# A nanobody against an Actinomycetes phosphotyrosine protein phosphatase domain

The starting design was a nanobody (VHH) that sat across a short helix and the neighbouring loops and strands of its target, a phosphotyrosine protein phosphatase I domain-containing protein from Actinomycetes. The sequence used may represent just one domain of that protein.

Target sequence: MSPEHQKPSVLFVCSTNSGKSQMAAGLMRKEAGGRIDVHSGGTHPGTEVNEQSARSLREVGADMSGERPKPIDPGLLCSVDRVVILGQNAQLDPPEGVRVERWETDEPSQRGIEGEERMRLIRDDIAARVRALAEELTGGES

Starting nanobody: DVQLQASGGGSVQAGGSLRLSCVASQNLSDIAGMGWYRQVPGSQRERVALISNYRIKYAGSVEGRFTISRDNAKNSIYLQMNNLKPEDSAVYYCRAYTYNQYWGQGTQVTVSS

Here is the predicted structure of the unmutated complex.
Amino acid sequence: MSPEHQKPSVLFVCSTNSGKSQMAAGLMRKEAGGRIDVHSGGTHPGTEVNEQSARSLREVGADMSGERPKPIDPGLLCSVDRVVILGQNAQLDPPEGVRVERWETDEPSQRGIEGEERMRLIRDDIAARVRALAEELTGGES
Amino acid sequence: DVQLQASGGGSVQAGGSLRLSCVASQNLSDIAGMGWYRQVPGSQRERVALISNYRIKYAGSVEGRFTISRDNAKNSIYLQMNNLKPEDSAVYYCRAYTYNQYWGQGTQVTVSS
């Protein structure tokens, strides 16, 4: 078997797959390049990506503009190396043998921060977590 | 719902081979992933092998000895088990990875030294 088929893989999940999970995926694609196989999905997918989220990613050189919200693919759910659930509202029951973690990201609106500033703070929180996970999945290699 | 029928278990001596089969009642092209699990009395089921539209994965303890495969025309997956060891003795189960958590009936594998 070719070694390239053992590239680490991650599935980012939120409820609508329009904001946080798309941002995490876009930030991971930027952070890892082709070294990590990156996916996302929603438990209750929306119709289109969140434009504030997309704008906030472009500010840091990441991209989600070609993405659409989509349901979780069961084949990915059972086979990726890591599942990351963003937020408290997504309910997911992955099979045994799948490593799952939940990120409780910042919510700046609870302290009166709204609009683009709110989204940038959420993005930056996710970006820090993405960097840590990328290091873990690749063993810190660059 | 998906119904699963596992078969092919039996008794072999260490170093021997067995081939397990699992037949699904639903078209396999509609099932994104399937896997084999095993269980020894008093333990939790452990995943042994998985095949999906994206990849094949094995438990470290069986890698290089076991091979999972699927045949969509026969709605079946297989587990070829070579160089069997006494610690491979267990009830083996197959599972479909859909939104259902359905398990097939187990098939006993016994490896004697």

All structures and binding effects described here were computed, and none was measured in a laboratory. Residues are numbered sequentially along each chain, without an antibody numbering scheme.

The target's helix ran from Pro74 to Ser79. The nanobody's CDR1 touched it through Ala32, while CDR2 lay along it with Leu50, Ser52 and Tyr54. Arg55 and Lys57, also in CDR2, formed salt bridges with the target's Asp37 and Asp81, respectively. In CDR3, Arg95 and Tyr97 rested against Pro95 in a target loop, and framework residues Tyr37 and Arg47 made hydrogen bonds to the target's backbone.

Each variant was built from the best design so far, the incumbent, and compared with it.

## The start of the helix

The first variant, A32V/Y54I, was predicted to be severely damaging. In the incumbent, the binder's Ala32 had packed on the target's Pro74, while its Tyr54 had hydrogen-bonded to Asp73 and lain against Asp73, Gly75 and Leu76. The variant could not be placed on the target with confidence, so its contacts were unknown. Valine added branched bulk and isoleucine removed a ring and a hydroxyl, but this variant could not separate their effects.

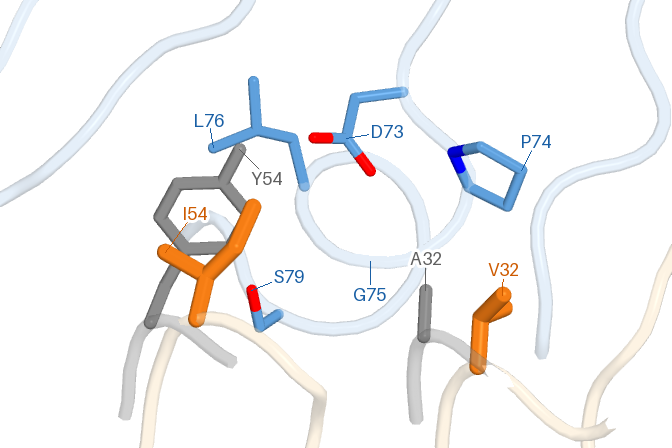
A32V/Y54I near the target's Asp73, Pro74, Gly75 and Leu76, with old side chains in gray, new ones in orange and target residues in blue. In every panel, a dashed line is a polar contact in that particular model; a bond that most other predictions lack is treated as absent in the text.

Y54I alone was predicted to diminish binding, and again no reliable pose emerged. Isoleucine cannot hydrogen-bond to the target's Asp73 through its side chain, and it probably fitted over Gly75 less well than a flat ring. The loss was smaller than for the double mutation, which suggested that Val32 had added harm of its own in that setting.

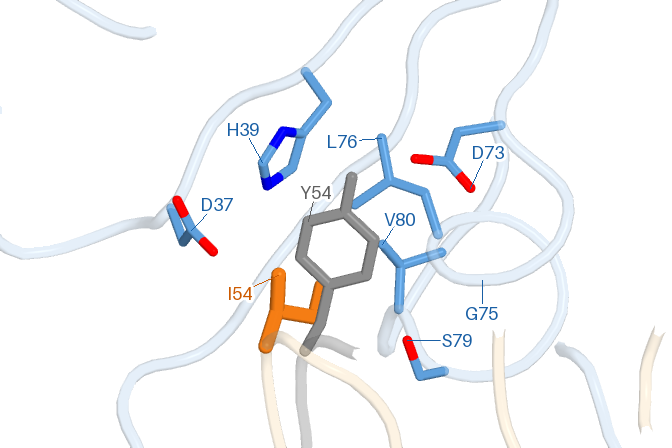
Y54I with the target's Asp73, Gly75, Leu76 and Ser79.

For Y54K, the predicted effect was negative, and the binding mode was uncertain. Lysine could in principle pair with the target's Asp73, but its flexible chain offers no broad face to Gly75 and Leu76. With both a hydrophobic and a charged replacement falling short, the likely inference was that this site suited tyrosine's combination of ring and hydroxyl.

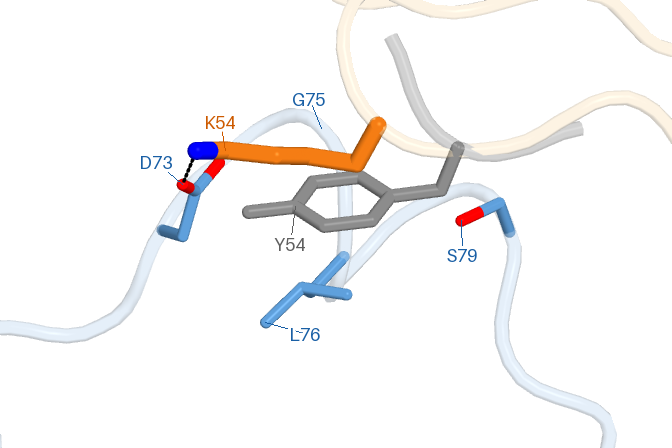
Y54K beside the target's Asp73, Gly75, Leu76 and Ser79.

## The helix face and the Pro95 loop

Y97N was predicted to be harmful. The binder's Tyr97 had spanned the target's Cys78 and Pro95, linking the helix to the adjacent loop, and with asparagine there the complex was no longer confidently modelled. Both target residues offer largely nonpolar surfaces, which a short, polar amide would probably cover poorly.

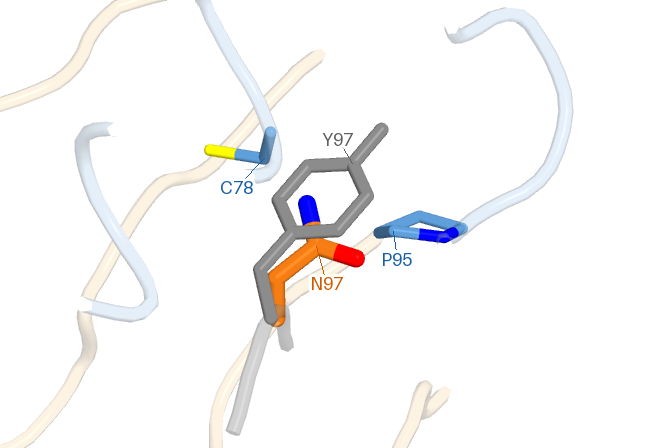
Y97N next to the target's Cys78 and Pro95.

S52V/Y97S brought a large predicted loss and left no dependable pose. The binder's Ser52 had nestled against the target's Gly75 and hydrogen-bonded to Ser79. Valine removed that hydroxyl and added bulk, while serine at position 97 gave up the ring that had covered Cys78 and Pro95. Either mutation could have contributed, and the starting design remained the incumbent.

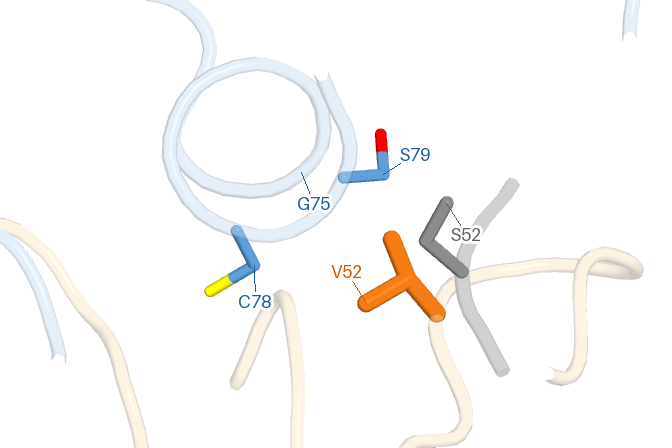
S52V with the target's Gly75, Cys78 and Ser79.

Y97F/Q101H was predicted to be advantageous and became the incumbent. The binder's Phe97 kept tyrosine's packing on the target's Cys78 and Pro95, suggesting that the hydroxyl was dispensable. Gln101 had only grazed the target's Asp93, whereas His101 packed on Pro95. Elsewhere, the binder's Lys57 stopped packing on Ser79, and its Arg95 on Pro95. A less polar ring at 97 and an added ring at 101 could each have suited this patch, so the credit belonged to the pair.

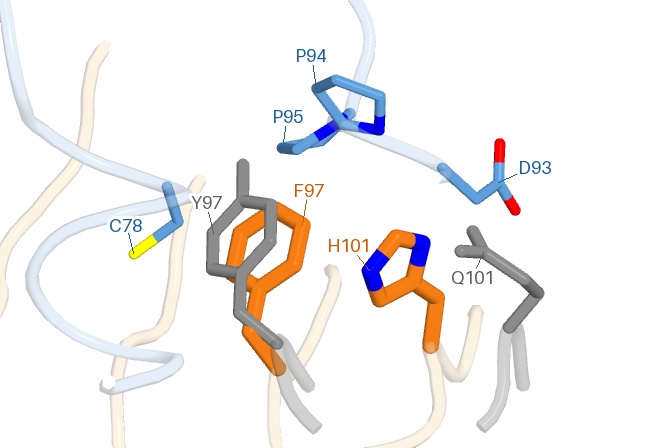
Y97F/Q101H among the target's Cys78, Asp93, Pro94 and Pro95.

## The acidic edge beyond the helix

K57E was predicted to diminish binding sharply. The binder's Lys57 had formed a salt bridge with the target's Asp81, and the variant had no trustworthy pose. Reversing the charge would both remove an attraction and bring two carboxylates together, a plausible reason for so large an effect.

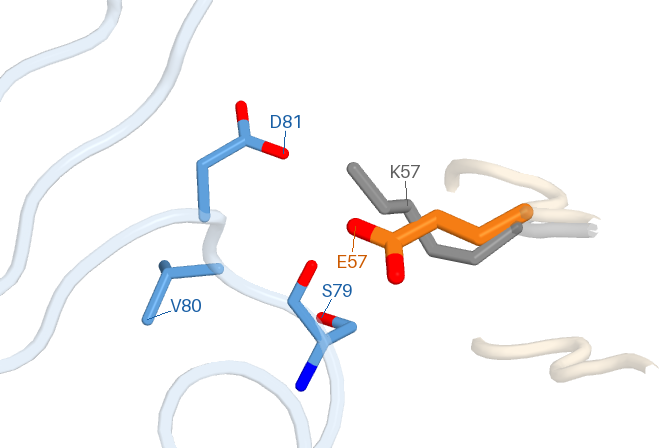
K57E, laid onto the earlier design's pose, near the target's Ser79, Val80 and Asp81.

The predicted effect of R55I was strongly negative, with no confident placement on the target. In this incumbent, the binder's Arg55 had hydrogen-bonded to Ser9 on a target strand and packed on Ser79. Isoleucine is shorter and has no polar tip, so it probably could neither reach the strand well nor satisfy its polar groups.

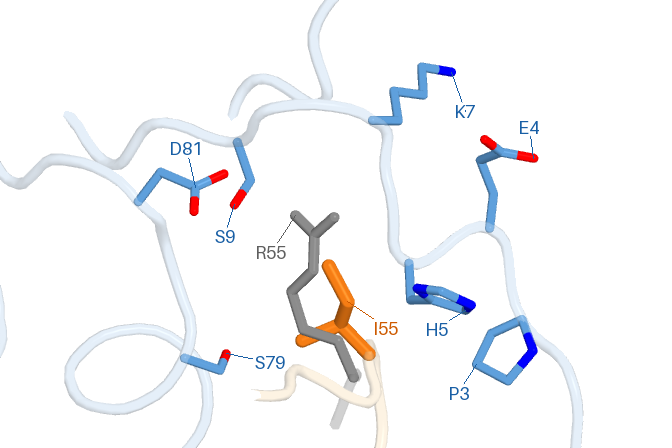
R55I with target residues including Lys7, Ser9, Ser79 and Asp81.

## Around Pro95 and Cys78

R95Y was predicted to boost binding greatly, and it was carried forward. The binder's Arg95 had been modelled in a salt bridge with the target's Glu96, whereas Tyr95 packed on the target's Pro95. Aromatic rings often sit well against proline, which may explain part of the gain.

The surroundings shifted too. The binder's framework Arg45 took over the salt bridge to Glu96, and Phe97 extended its packing to the target's Pro74 and Leu77, although His101 lost its packing on Pro95. The design thus appeared to gain nonpolar contact while keeping a charged partner for Glu96.

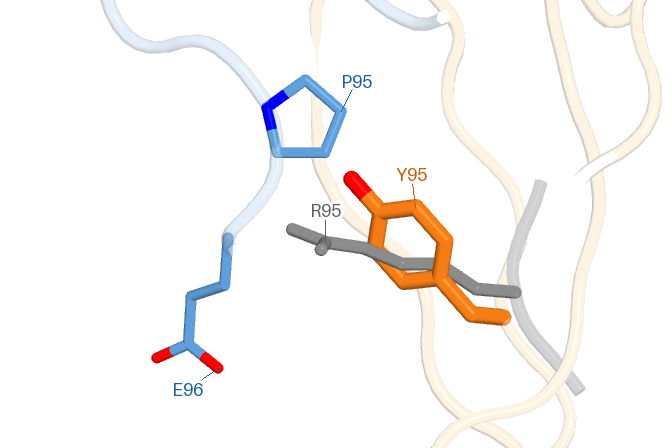
R95Y beside the target's Pro95 and Glu96.

L50M was predicted to be tolerated, with essentially no change. The binder's Leu50 had packed on the target's Cys78 and Ser79, while Met50 kept Cys78 and exchanged Ser79 for Pro95. The binder's Ser52 and Arg55 also gained hydrogen bonds to the backbone of Gly75 and Lys7, respectively. These brought no net advantage, and either hydrophobic side chain seemed adequate. Leucine was retained.

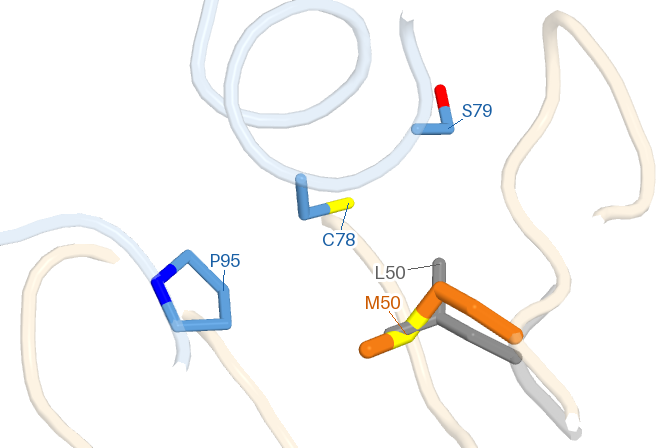
L50M among the target's Cys78, Ser79 and Pro95.

## The strands and the periphery

R55E produced a predicted loss. In the current incumbent, the binder's Arg55 had formed a salt bridge with the target's Asp37 and packed on Ser79. Glu55 kept that packing and hydrogen-bonded to Ser9, but it gave up the bridge and placed a negative charge near Asp81. The binder's Arg47 also lost its hydrogen bond to the Cys78 backbone. Repulsion was a likely cost, though the polar tip may explain why the penalty was milder than isoleucine's had been.

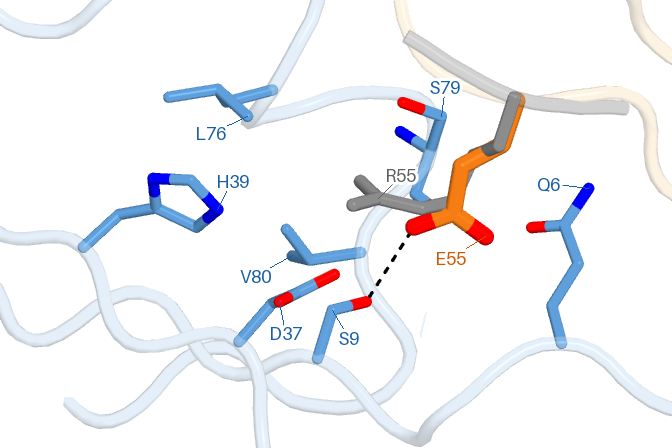
R55E with the target's Ser9, Asp37, His39 and Ser79.

A32P/Y58A was predicted to be harmless but offered no gain, so it was not kept. The binder's Pro32 packed on the target's Pro74 as alanine had, and neither tyrosine nor alanine at 58 made lasting contact with the target. The hydrogen bond from the binder's Arg47 to the Cys78 backbone disappeared here too, without evident cost. Position 32 could apparently accept a compact ring, so any earlier trouble with valine may have reflected its branched shape.

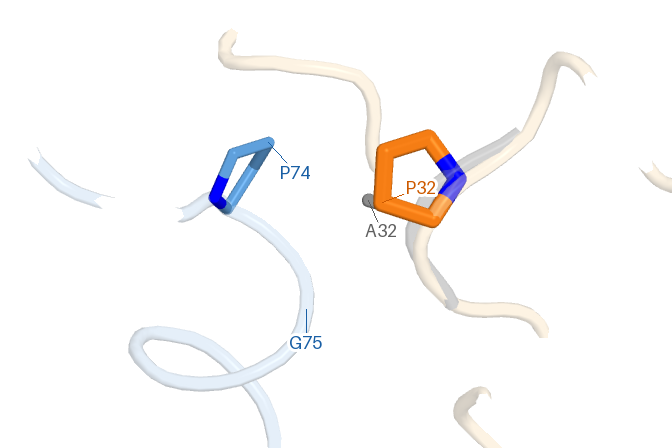
A32P against the target's Pro74 and Gly75.

I56T/H101K was predicted to be damaging. The binder's Ile56 had just brushed the target's Gln6, and Thr56 made no consistent contact. His101, in this incumbent, had packed on the target's Asp93 and hydrogen-bonded to its side chain and backbone. Lys101 kept the packing, formed a salt bridge with Asp93 and hydrogen-bonded to the Pro94 backbone, but the bridge from the binder's Arg45 to Glu96 was lost. These exchanges did not clearly explain the result, and neither mutation was tested alone.

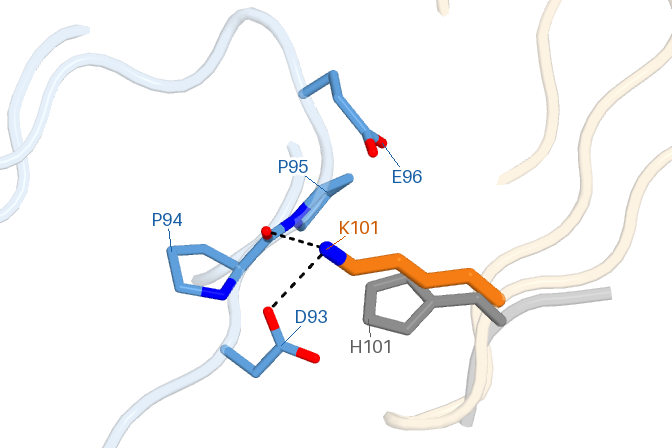
H101K beside the target's Asp93, Pro94, Pro95 and Glu96.

## Along the helix to Asp37 and His39

S52I was predicted to be very harmful, and no credible pose was found. The binder's Ser52 had sat against the target's Gly75 while hydrogen-bonding to Ser79. Glycine lets a partner approach a helix closely, so a bulky, branched side chain probably forced the surfaces apart as well as removing the hydrogen bond. This agreed with the earlier variant containing Val52, and here the position was isolated.

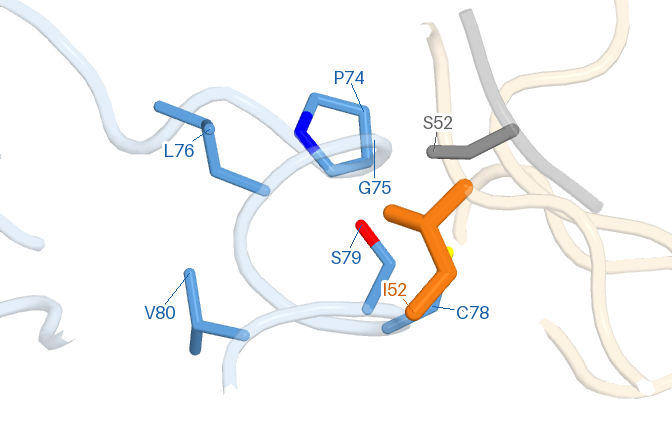
S52I, laid onto the earlier design's pose, near the target's Gly75, Leu76, Cys78 and Ser79.

For Y58W/F97T, the predicted effect was negative. The binder's Trp58, like the tyrosine before it, had no stable contact with the target. Phe97 had covered the target's Pro74, Leu77, Cys78 and Pro95, whereas Thr97 reached only Cys78, although His101 regained packing on Pro95. Losing the ring was the likelier cause, given the earlier results with asparagine and serine, but an indirect effect of Trp58 could not be excluded.

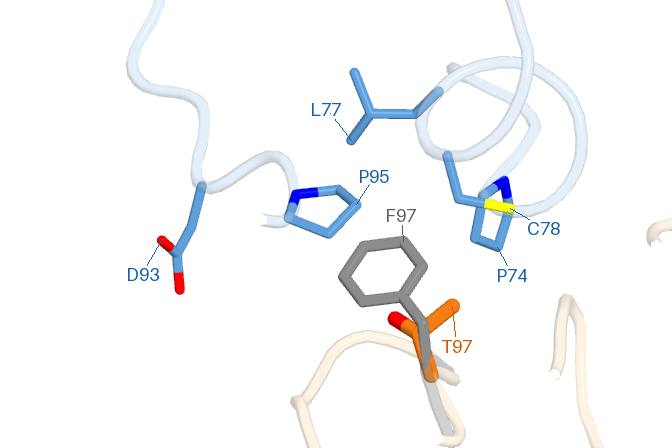
F97T with the target's Pro74, Leu77, Cys78 and Pro95.

R55Y was predicted to be helpful and became the incumbent. The binder's Arg55 had offered a salt bridge to the target's Asp37 and packing on Ser79. Tyr55 packed on Ser9, Asp37, Ser79 and Val80 and hydrogen-bonded to Asp37 and His39, while the binder's Ser52 gained a hydrogen bond to the Gly75 backbone. Positive charge was therefore not essential here. Taken with isoleucine and glutamate, the result suggested a need for reach and a hydrogen-bonding tip without negative charge, with the ring supplying extra packing.

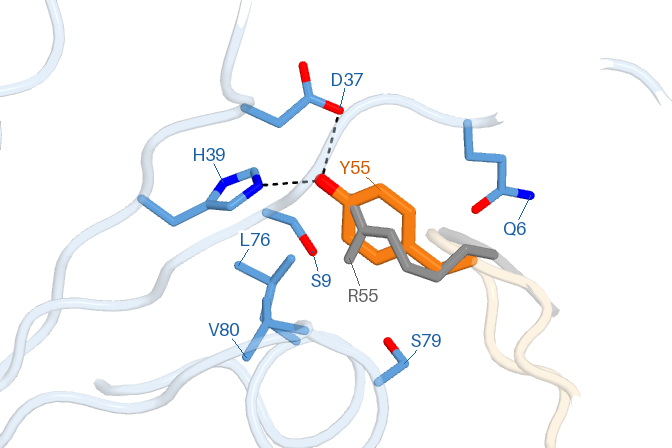
R55Y among the target's Ser9, Asp37, His39, Ser79 and Val80.

## The assembled interface

The best design overall carried R55Y/R95Y/Y97F/Q101H. Its interface was confidently modelled, and it represented a large predicted gain over the start.

Final nanobody: DVQLQASGGGSVQAGGSLRLSCVASQNLSDIAGMGWYRQVPGSQRERVALISNYYIKYAGSVEGRFTISRDNAKNSIYLQMNNLKPEDSAVYYCYAFTYNHYWGQGTQVTVSS

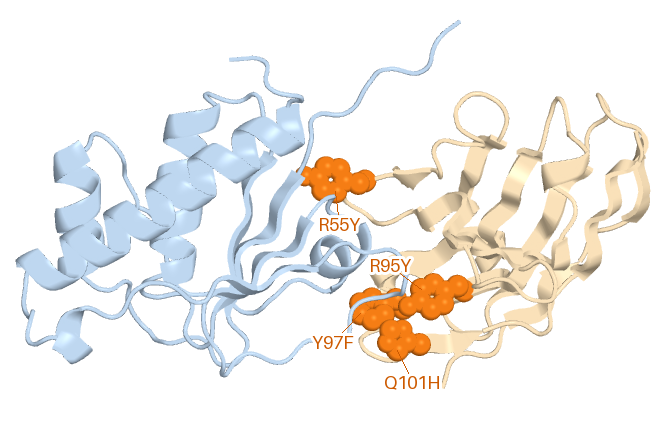
The whole final complex, with the target in pale blue, the binder in pale orange and side chains that differ from the start as orange spheres.

Against this target, the predictions favored aromatic rings on both sides of the helix. On one side, the binder's Phe97 covered the target's Pro74, Leu77, Cys78 and Pro95, with Tyr95 also resting on Pro95. On the other, the binder's Tyr54 and Tyr55 combined packing with hydrogen bonds, the former to Asp73 and the latter to Asp37 and His39. Between them, the favored binder residues were a small serine at 52, close to the target's Gly75 and Ser79, and leucine or methionine at 50.

At the edges, the preferred design paired the binder's Lys57 with the target's Asp81, Arg45 with Glu96 and His101 with Asp93, although only the lysine was tested by a single mutation. Alanine or proline appeared acceptable at binder position 32, and position 58 made no steady contact. The predictions argued against negative charge at 55 or 57, branched hydrophobic side chains at 52, 54 or 55, lysine at 54, and small polar replacements for the ring at 97.